A phenylalanine juts from a helix of Sesquipedalian, a protein from Anaeramoeba flamelloides, with acidic and basic side chains farther along the helix and a patch of strands and loops beside it. This is the site that the antibody Fv below is modeled against. Every complex described here is a computed model, and every binding outcome is a prediction drawn from those models, not a measurement.

The target: MSQQTKTKTKNETKTKEGYLFRKKVIGWKKNYFCLNGVNLTFYESRENKKLLGTIDISEAHMLPETDEKNSKHSFILTLHLPGGKSIKVSTDTQFNRDLWMKHIEENQEQTSEEN

The starting Fv: VH: EVQLQESGPSLVKPSQTLSLTCSVTGDSKTSGAISWIRKFPGNKLEYMGYILYSGSAYYHPSLKSRISITRDTSKNQYYLQLNSVTTEDTATYYCARLDLDYWGQGTSVTVSS VL: DIVLTQSPATLSVTPGDSVSLSCRASQSVSINLHWYQQKSHESPRLLIKYASTLESGIPSRFSGSGSGTDFTLSINSVETEDFGMYFCQQSSSNPITFGGGTKLEIK

Backbone model:
């Protein structure tokens, strides 16, 4: 065992996890999101991994918005999916929304390069 | 593997502009995003701001009037400009990925007459 | 600004000891609390993200716990390579802030 090396792989370097507020018919629900490759999976919470859904983000079009009038849900990200479907999430900081956008873009880019 | 390296002057006079470069290898050019962080004498860390690949930038409110973060996507380089420096800007300056998971080695900058 | 208060400021131990480092936030940061190590003449190294998730490549003797305002970094059986500074950082509110650090040093 000479040394530990960190090698870039398609799935090992592209995971992102964290809480997002998911837009419901009425209000917002805090859910735990996991991005692995192009699969965006969300659960009730980090501790209660009850699966609520999985979304393929490979061809999602992202639309960021800022609602300055809503301090808790100010930074909105809408993922527009093929077939007219969408999911809307929000964060309490611009940093967290931008970090999610970065990770989604990176994983979209990697899928494109392989194909 | 991701590698970041800061470069620039180690000594800057008060009232001048500090200009630093972050060179990045091993990360995507089309989705790269870079943070700038500085560490003051006494081990106090300050997050200065970030820039996305799109060119959109965020700045710490206390620096907003004097800071500029830019990039050159063809060179995969990111730039920090801090105007009107004082001795209180003496610090080690780091660039890092937006996630703060990979950091450059840091560059020490002294602001002195 | 969210203030992160780390304690103790300095912790002197013998290799093999198990230790806990504290980070307290001035208001809730949920799980958006991260831990870094910085050894002399090195840049910060991410150890733990989101309170308890071990970063890839970090030895399992490191662990994190807590949520809200009280967070702990634990090192089980400190090794000689572990001495240095430890910082917590929150990403729950702008501006992003760091704690003042805990120095882990050899007794």

Numbering runs sequentially along each chain, with no antibody scheme. Binder residues are marked VH or VL, and unmarked residues belong to the target. Each trial is made on the running best and compared with it.

## Trial 1: VH Asp99

VH Asp99→Ser changes a CDR-H3 residue that forms a salt bridge with Lys102, hydrogen bonds to His103 and rests against Leu99. Computed binding goes down sharply, and no reliable pose emerges. Serine is shorter and uncharged, so the lost salt bridge is a likely cause.

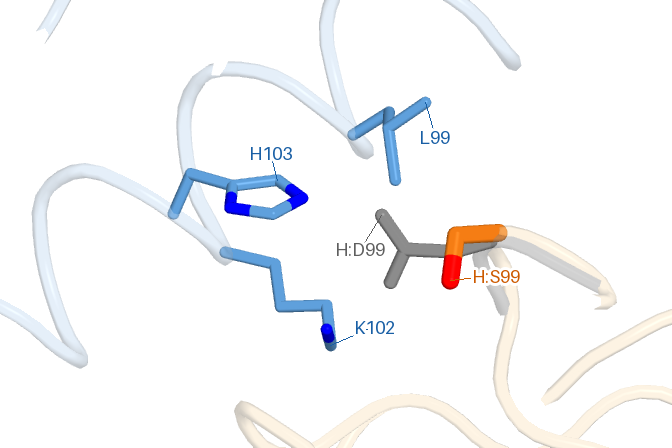
VH Asp99→Ser, overlaid on the earlier pose near Leu99, Lys102 and His103, with the old side chain gray, the new one orange and target residues blue. In every panel, a dashed line is a polar contact in that particular model; the text counts only contacts that most of the models share.

## Trial 2: VH Leu98 and VL Tyr50

In VH Leu98→Trp/VL Tyr50→Asp, the CDR-H3 leucine starts out nestled among Phe95, Leu99 and Lys102, while the CDR-L2 tyrosine hydrogen bonds to Lys16 and makes a backbone hydrogen bond with Arg46. The pair is predicted to be strongly deleterious, with no trustworthy placement of the Fv. Tryptophan may be too bulky, though this trial cannot separate the two changes.

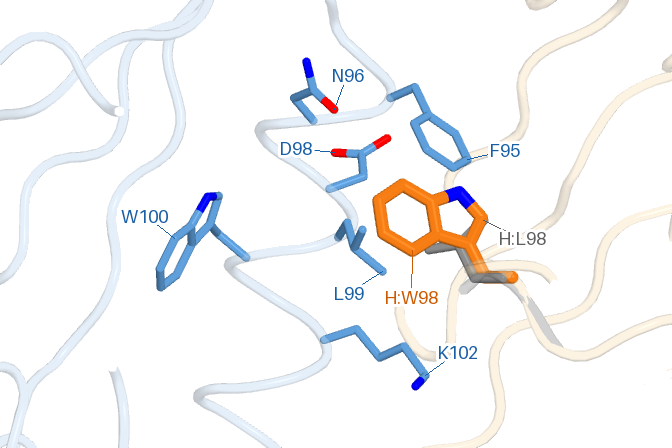
VH Leu98→Trp, overlaid on the earlier pose beside Phe95, Leu99 and Lys102.

## Trial 3: VL Ser56

VL Ser56→Ile alters a CDR-L2 position with no lasting target contact. It is predicted to be neutral and is not kept. The isoleucine reaches Glu12, but a hydrocarbon against a charged loop residue probably offers little.

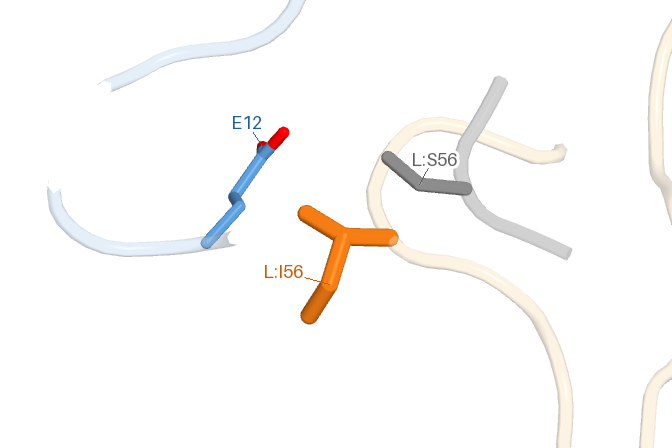
VL Ser56→Ile beside Glu12.

## Trial 4: VH Leu52 and Tyr53

VH Leu52→Tyr/VH Tyr53→Asn reworks CDR-H2, where the leucine lies against Asp98 and the tyrosine has no stable partner. Computed binding goes up, making this the running best.

The pose shifts. VH Tyr52 now spans Asp98, Met101 and Lys102 and hydrogen bonds to Glu105, which VH Asn53 just brushes. VH Ser31 gains a hydrogen bond to Glu106, while VH Thr30 loses its bond to Glu109. Broader coverage of the helix could explain the gain, but neither substitution can take sole credit.

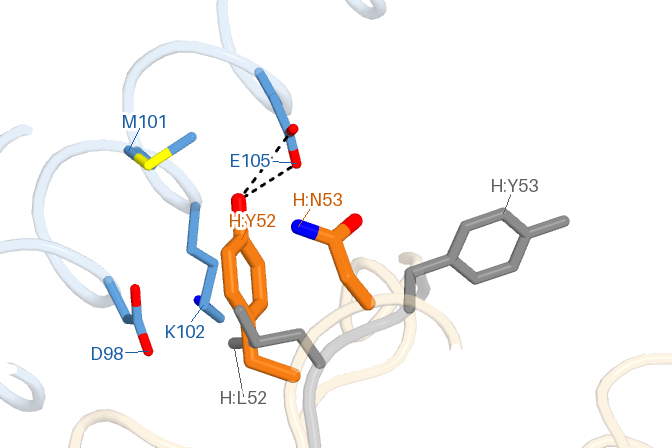
VH Leu52→Tyr/VH Tyr53→Asn with Asp98, Met101, Lys102 and Glu105.

## Trial 5: VH Tyr52 and VL Ala51

VH Tyr52→Ile/VL Ala51→Gly replaces that helix-spanning tyrosine and a CDR-L2 alanine that grazes Arg46. Computed binding holds level, and the running best stays. The isoleucine touches only Asp98, the glycine makes no persistent contact, and VL Ser30 loses its hydrogen bond to Lys30. The tyrosine's extra reach may therefore matter less than it appeared to.

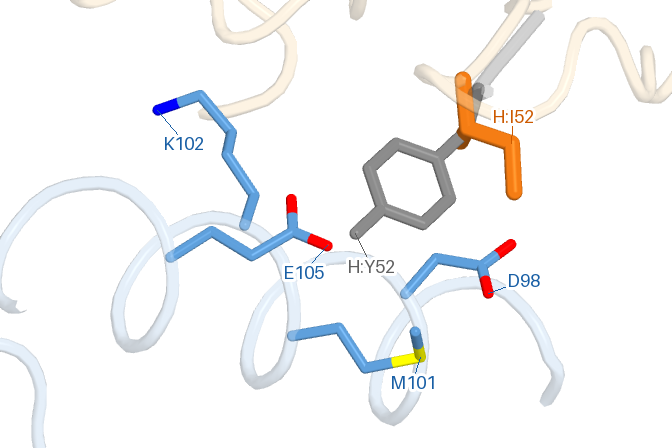
VH Tyr52→Ile with Asp98, Met101, Lys102 and Glu105.

## Trial 6: VH Ser31 and VL Asn94

VH Ser31→Arg/VL Asn94→Ser changes a CDR-H1 serine hydrogen bonded to Glu106 and a CDR-L3 asparagine resting on Thr93. The prediction is neutral, so neither carries forward. The arginine still touches Glu106 but trades the hydrogen bond for a salt bridge with Glu109, while the new serine hardly reaches Thr93. Gains and losses may cancel.

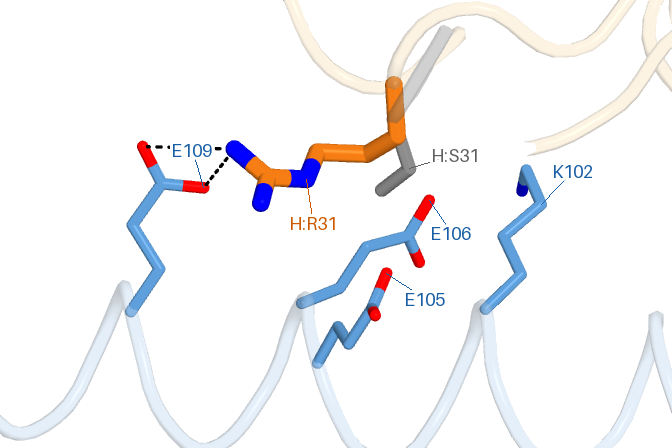
VH Ser31→Arg near Glu106 and Glu109.

## Trial 7: VL Ser52

VL Ser52→Gln lengthens a CDR-L2 side chain that hydrogen bonds to Arg46. The substitution is predicted to be beneficial and joins the running best. Glutamine lies against Arg46 in place of that bond, and neighboring VL Thr53 settles against Glu17. A longer polar side chain plausibly fits the arginine's long flank better.

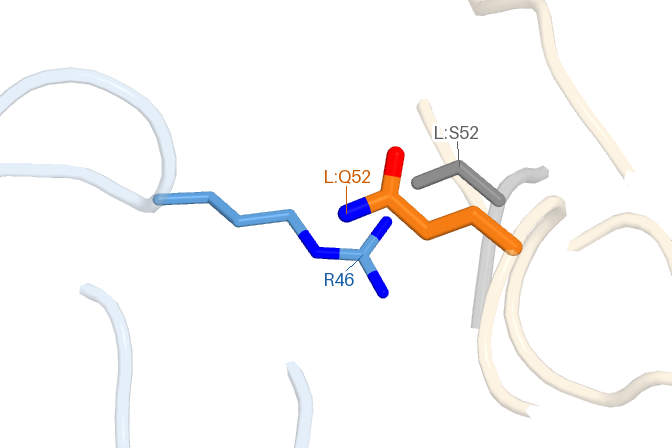
VL Ser52→Gln beside Arg46.

## Trial 8: VL Tyr50

VL Tyr50→Asp, by itself, removes a ring that touches Glu17 and a hydrogen bond to Lys16, at a position also linked to Arg46 by a backbone hydrogen bond. Computed binding is essentially unchanged, and the tyrosine stays.

Only the backbone bond survives here, and VL Thr53 loses hold of Glu17. Elsewhere, VH Thr30 regains Glu109 and VH Asp27 comes near the like-charged Glu106. This tolerance points to the tryptophan as the trouble in trial 2, although the background differs.

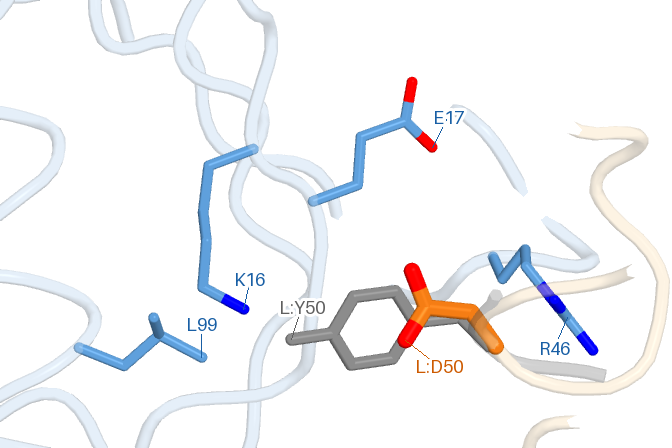
VL Tyr50→Asp with Lys16, Glu17 and Arg46.

## Trial 9: VH Tyr52 and VL Ser91

VH Tyr52→Leu/VL Ser91→Met pairs a reversion of the tyrosine, which covers Asp98, Met101, Lys102 and Glu105, with a change to a CDR-L3 serine that touches Phe95 and makes a backbone hydrogen bond with Asn96. Together they are predicted to be deleterious and are dropped.

The leucine retains only Asp98. Methionine keeps the serine's contacts and adds Leu99, but VH Tyr50 loses a hydrogen bond to the Phe95 backbone, VH Ser56 loses Gln94, and VH Asp99 no longer leans on His103. Since isoleucine was tolerated at VH 52, crowding by the methionine is a reasonable but unproven explanation.

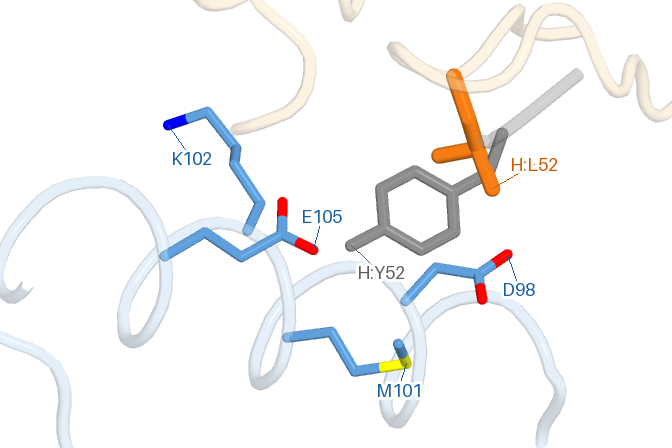
VH Tyr52→Leu with Asp98, Met101, Lys102 and Glu105.

## Trial 10: VH Leu98

VH Leu98→Ser shrinks the side chain seated among Phe95, Asp98, Leu99 and Lys102. Computed binding goes down steeply, and the model finds no convincing arrangement. A small polar group probably leaves this largely hydrophobic patch uncovered.

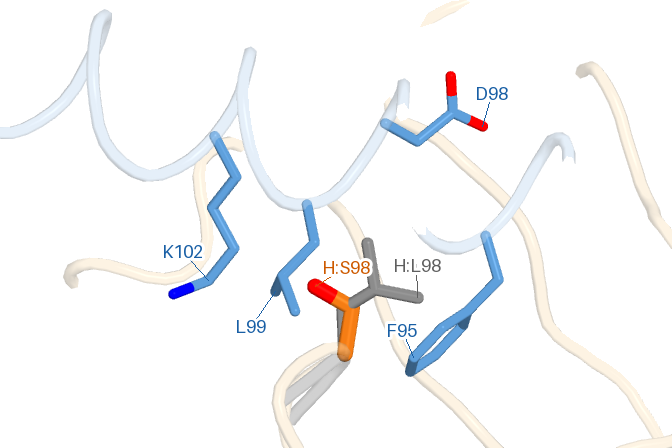
VH Leu98→Ser with Phe95, Asp98, Leu99 and Lys102.

## Trial 11: VL Thr53

VL Thr53→Tyr enlarges a CDR-L2 residue that sits against Glu17 and hydrogen bonds to both it and Arg46. The predicted effect is severely deleterious. Tyrosine keeps only the hydrogen bond to Glu17, and VL Tyr50 loses its contact with that glutamate. The ring seems too large to bridge the two target residues as threonine does.

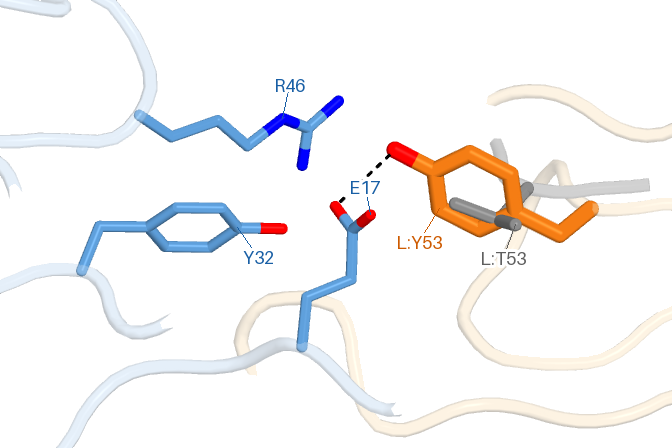
VL Thr53→Tyr with Glu17, Tyr32 and Arg46.

## Trial 12: VH Leu98 and VL Ile96

VH Leu98→Arg/VL Ile96→Tyr replaces the CDR-H3 leucine and a CDR-L3 isoleucine, both of which touch Phe95. Computed binding goes down by a wide margin, leaving no dependable pose. Arginine would put a positive charge beside Lys102 and tyrosine could crowd Phe95, so either might be responsible.

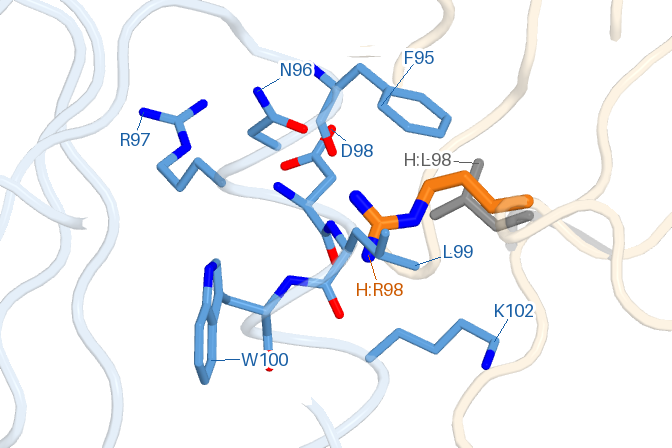
VH Leu98→Arg, overlaid on the earlier pose near Phe95, Leu99 and Lys102.

## Trial 13: VH Asp99 and VL Ile96

VH Asp99→Asn/VL Ile96→Asn changes the partner of Lys102 and His103 along with the isoleucine against Phe95. This is predicted to be highly deleterious, and the Fv's position becomes uncertain. Asparagine keeps aspartate's shape without its charge, which fits a need for the salt bridge, but the loss of hydrophobic cover on Phe95 may also count.

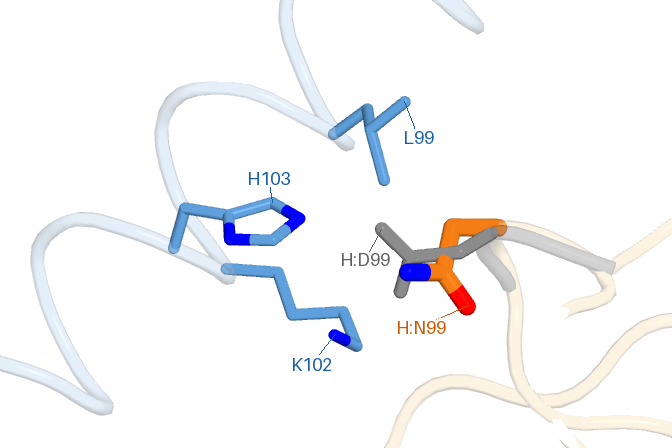
VH Asp99→Asn, overlaid on the earlier pose with Leu99, Lys102 and His103.

## Trial 14: VH Leu98

VH Leu98→Tyr puts an aromatic ring where leucine meets Phe95, Asp98, Leu99 and Lys102. Computed binding goes far down, with no credible complex. Taken with the serine result, this suggests a spot that selects for both size and hydrophobicity.

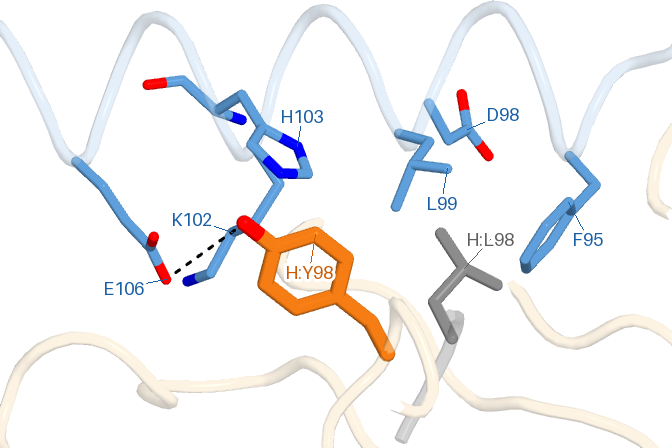
VH Leu98→Tyr among Phe95, Asp98, Leu99 and Lys102.

## Trial 15: VH Leu98 and Asp99

VH Leu98→Tyr/VH Asp99→Gln changes both the leucine against Phe95 and the aspartate paired with Lys102. The combination is predicted to be very deleterious. The Fv adopts a different pose, with the tyrosine against His61 and Met62 and hydrogen bonded to the Met62 backbone, and the glutamine only skimming Glu105. These contacts apparently cannot replace the original grip on the helix.

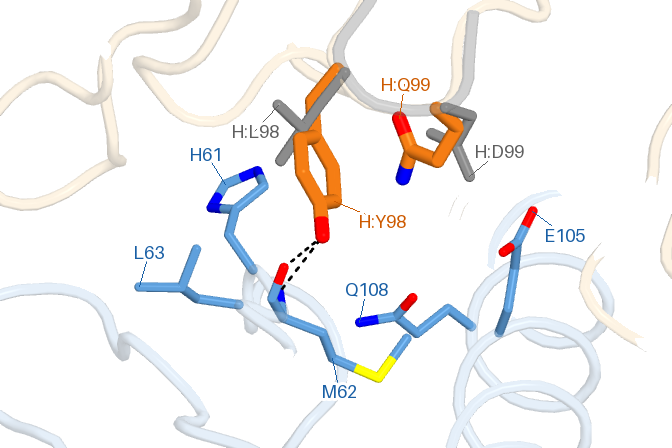
VH Leu98→Tyr/VH Asp99→Gln near His61, Met62 and Glu105, with the old binder overlaid on the new pose.

## Trial 16: VH Lys29 and VL Ser91

VH Lys29→Ile/VL Ser91→Asp changes a CDR-H1 lysine in glancing contact with Glu106 and Glu109, and the serine beside Phe95 and Asn96. Computed binding goes up, and both substitutions enter the running best.

The isoleucine lightly touches Lys102 and Glu106, and the aspartate keeps the serine's contacts. Elsewhere, VH Asn53 gains a hydrogen bond to Glu105 and VH Asp101 forms a salt bridge with Lys14, while VH Tyr52 lets go of Met101, Lys102 and Glu105. Contacts at the substituted positions do not explain the gain, which may come from these wider adjustments.

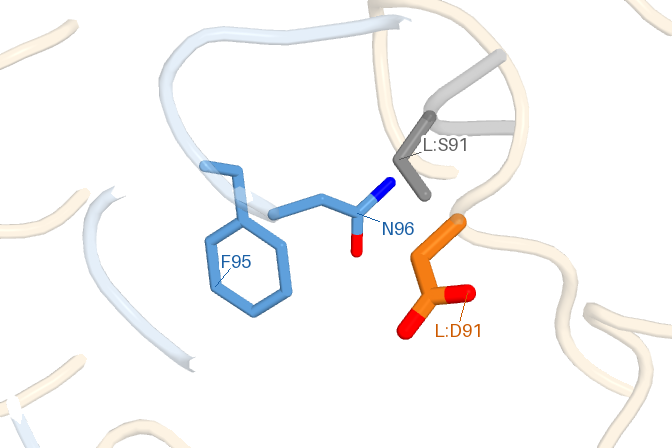
VL Ser91→Asp beside Phe95 and Asn96.

## The resulting design

The overall best is the design from trial 16, carrying VH Lys29→Ile/Leu52→Tyr/Tyr53→Asn and VL Ser52→Gln/Ser91→Asp. Its predicted binding is far better than that of the starting Fv, and its interface is modeled with confidence.

Its sequence: VH: EVQLQESGPSLVKPSQTLSLTCSVTGDSITSGAISWIRKFPGNKLEYMGYIYNSGSAYYHPSLKSRISITRDTSKNQYYLQLNSVTTEDTATYYCARLDLDYWGQGTSVTVSS VL: DIVLTQSPATLSVTPGDSVSLSCRASQSVSINLHWYQQKSHESPRLLIKYAQTLESGIPSRFSGSGSGTDFTLSINSVETEDFGMYFCQQDSSNPITFGGGTKLEIK

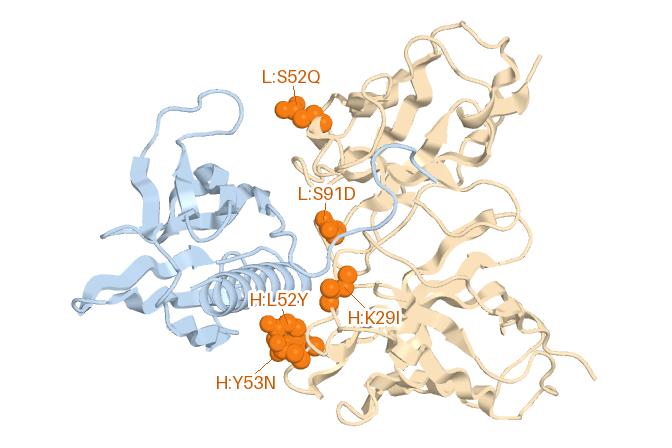
The whole final complex, with the target pale blue, the binder pale orange and side chains that differ from the start shown as orange spheres.

## What this target wants

The predictions favor a firm hold on the helix from CDR-H3. VH 98 wants a medium-sized aliphatic side chain, leucine, against Phe95 and Leu99, and VH 99 wants aspartate facing Lys102 and His103. Every variant that replaces either has much weaker computed binding. VH Tyr50, VL Asp91 and VL Ile96 also surround Phe95, though none is tested alone.

On the neighboring patch, the models favor a compact hydrogen-bonding threonine at VL 53, between Glu17 and Arg46, and glutamine over serine at VL 52. Tyrosine and asparagine at VH 52 and 53 are favored as a pair, as are isoleucine at VH 29 and aspartate at VL 91. VL 50 and VL 56 look more forgiving, and so does VH 31, where a new salt bridge in a paired change brings no net predicted gain.

The predictions argue against aromatic, charged or small polar residues at VH 98, against neutralizing VH 99 and against a large ring at VL 53. More tentatively, they discourage a long hydrophobic side chain at VL 91.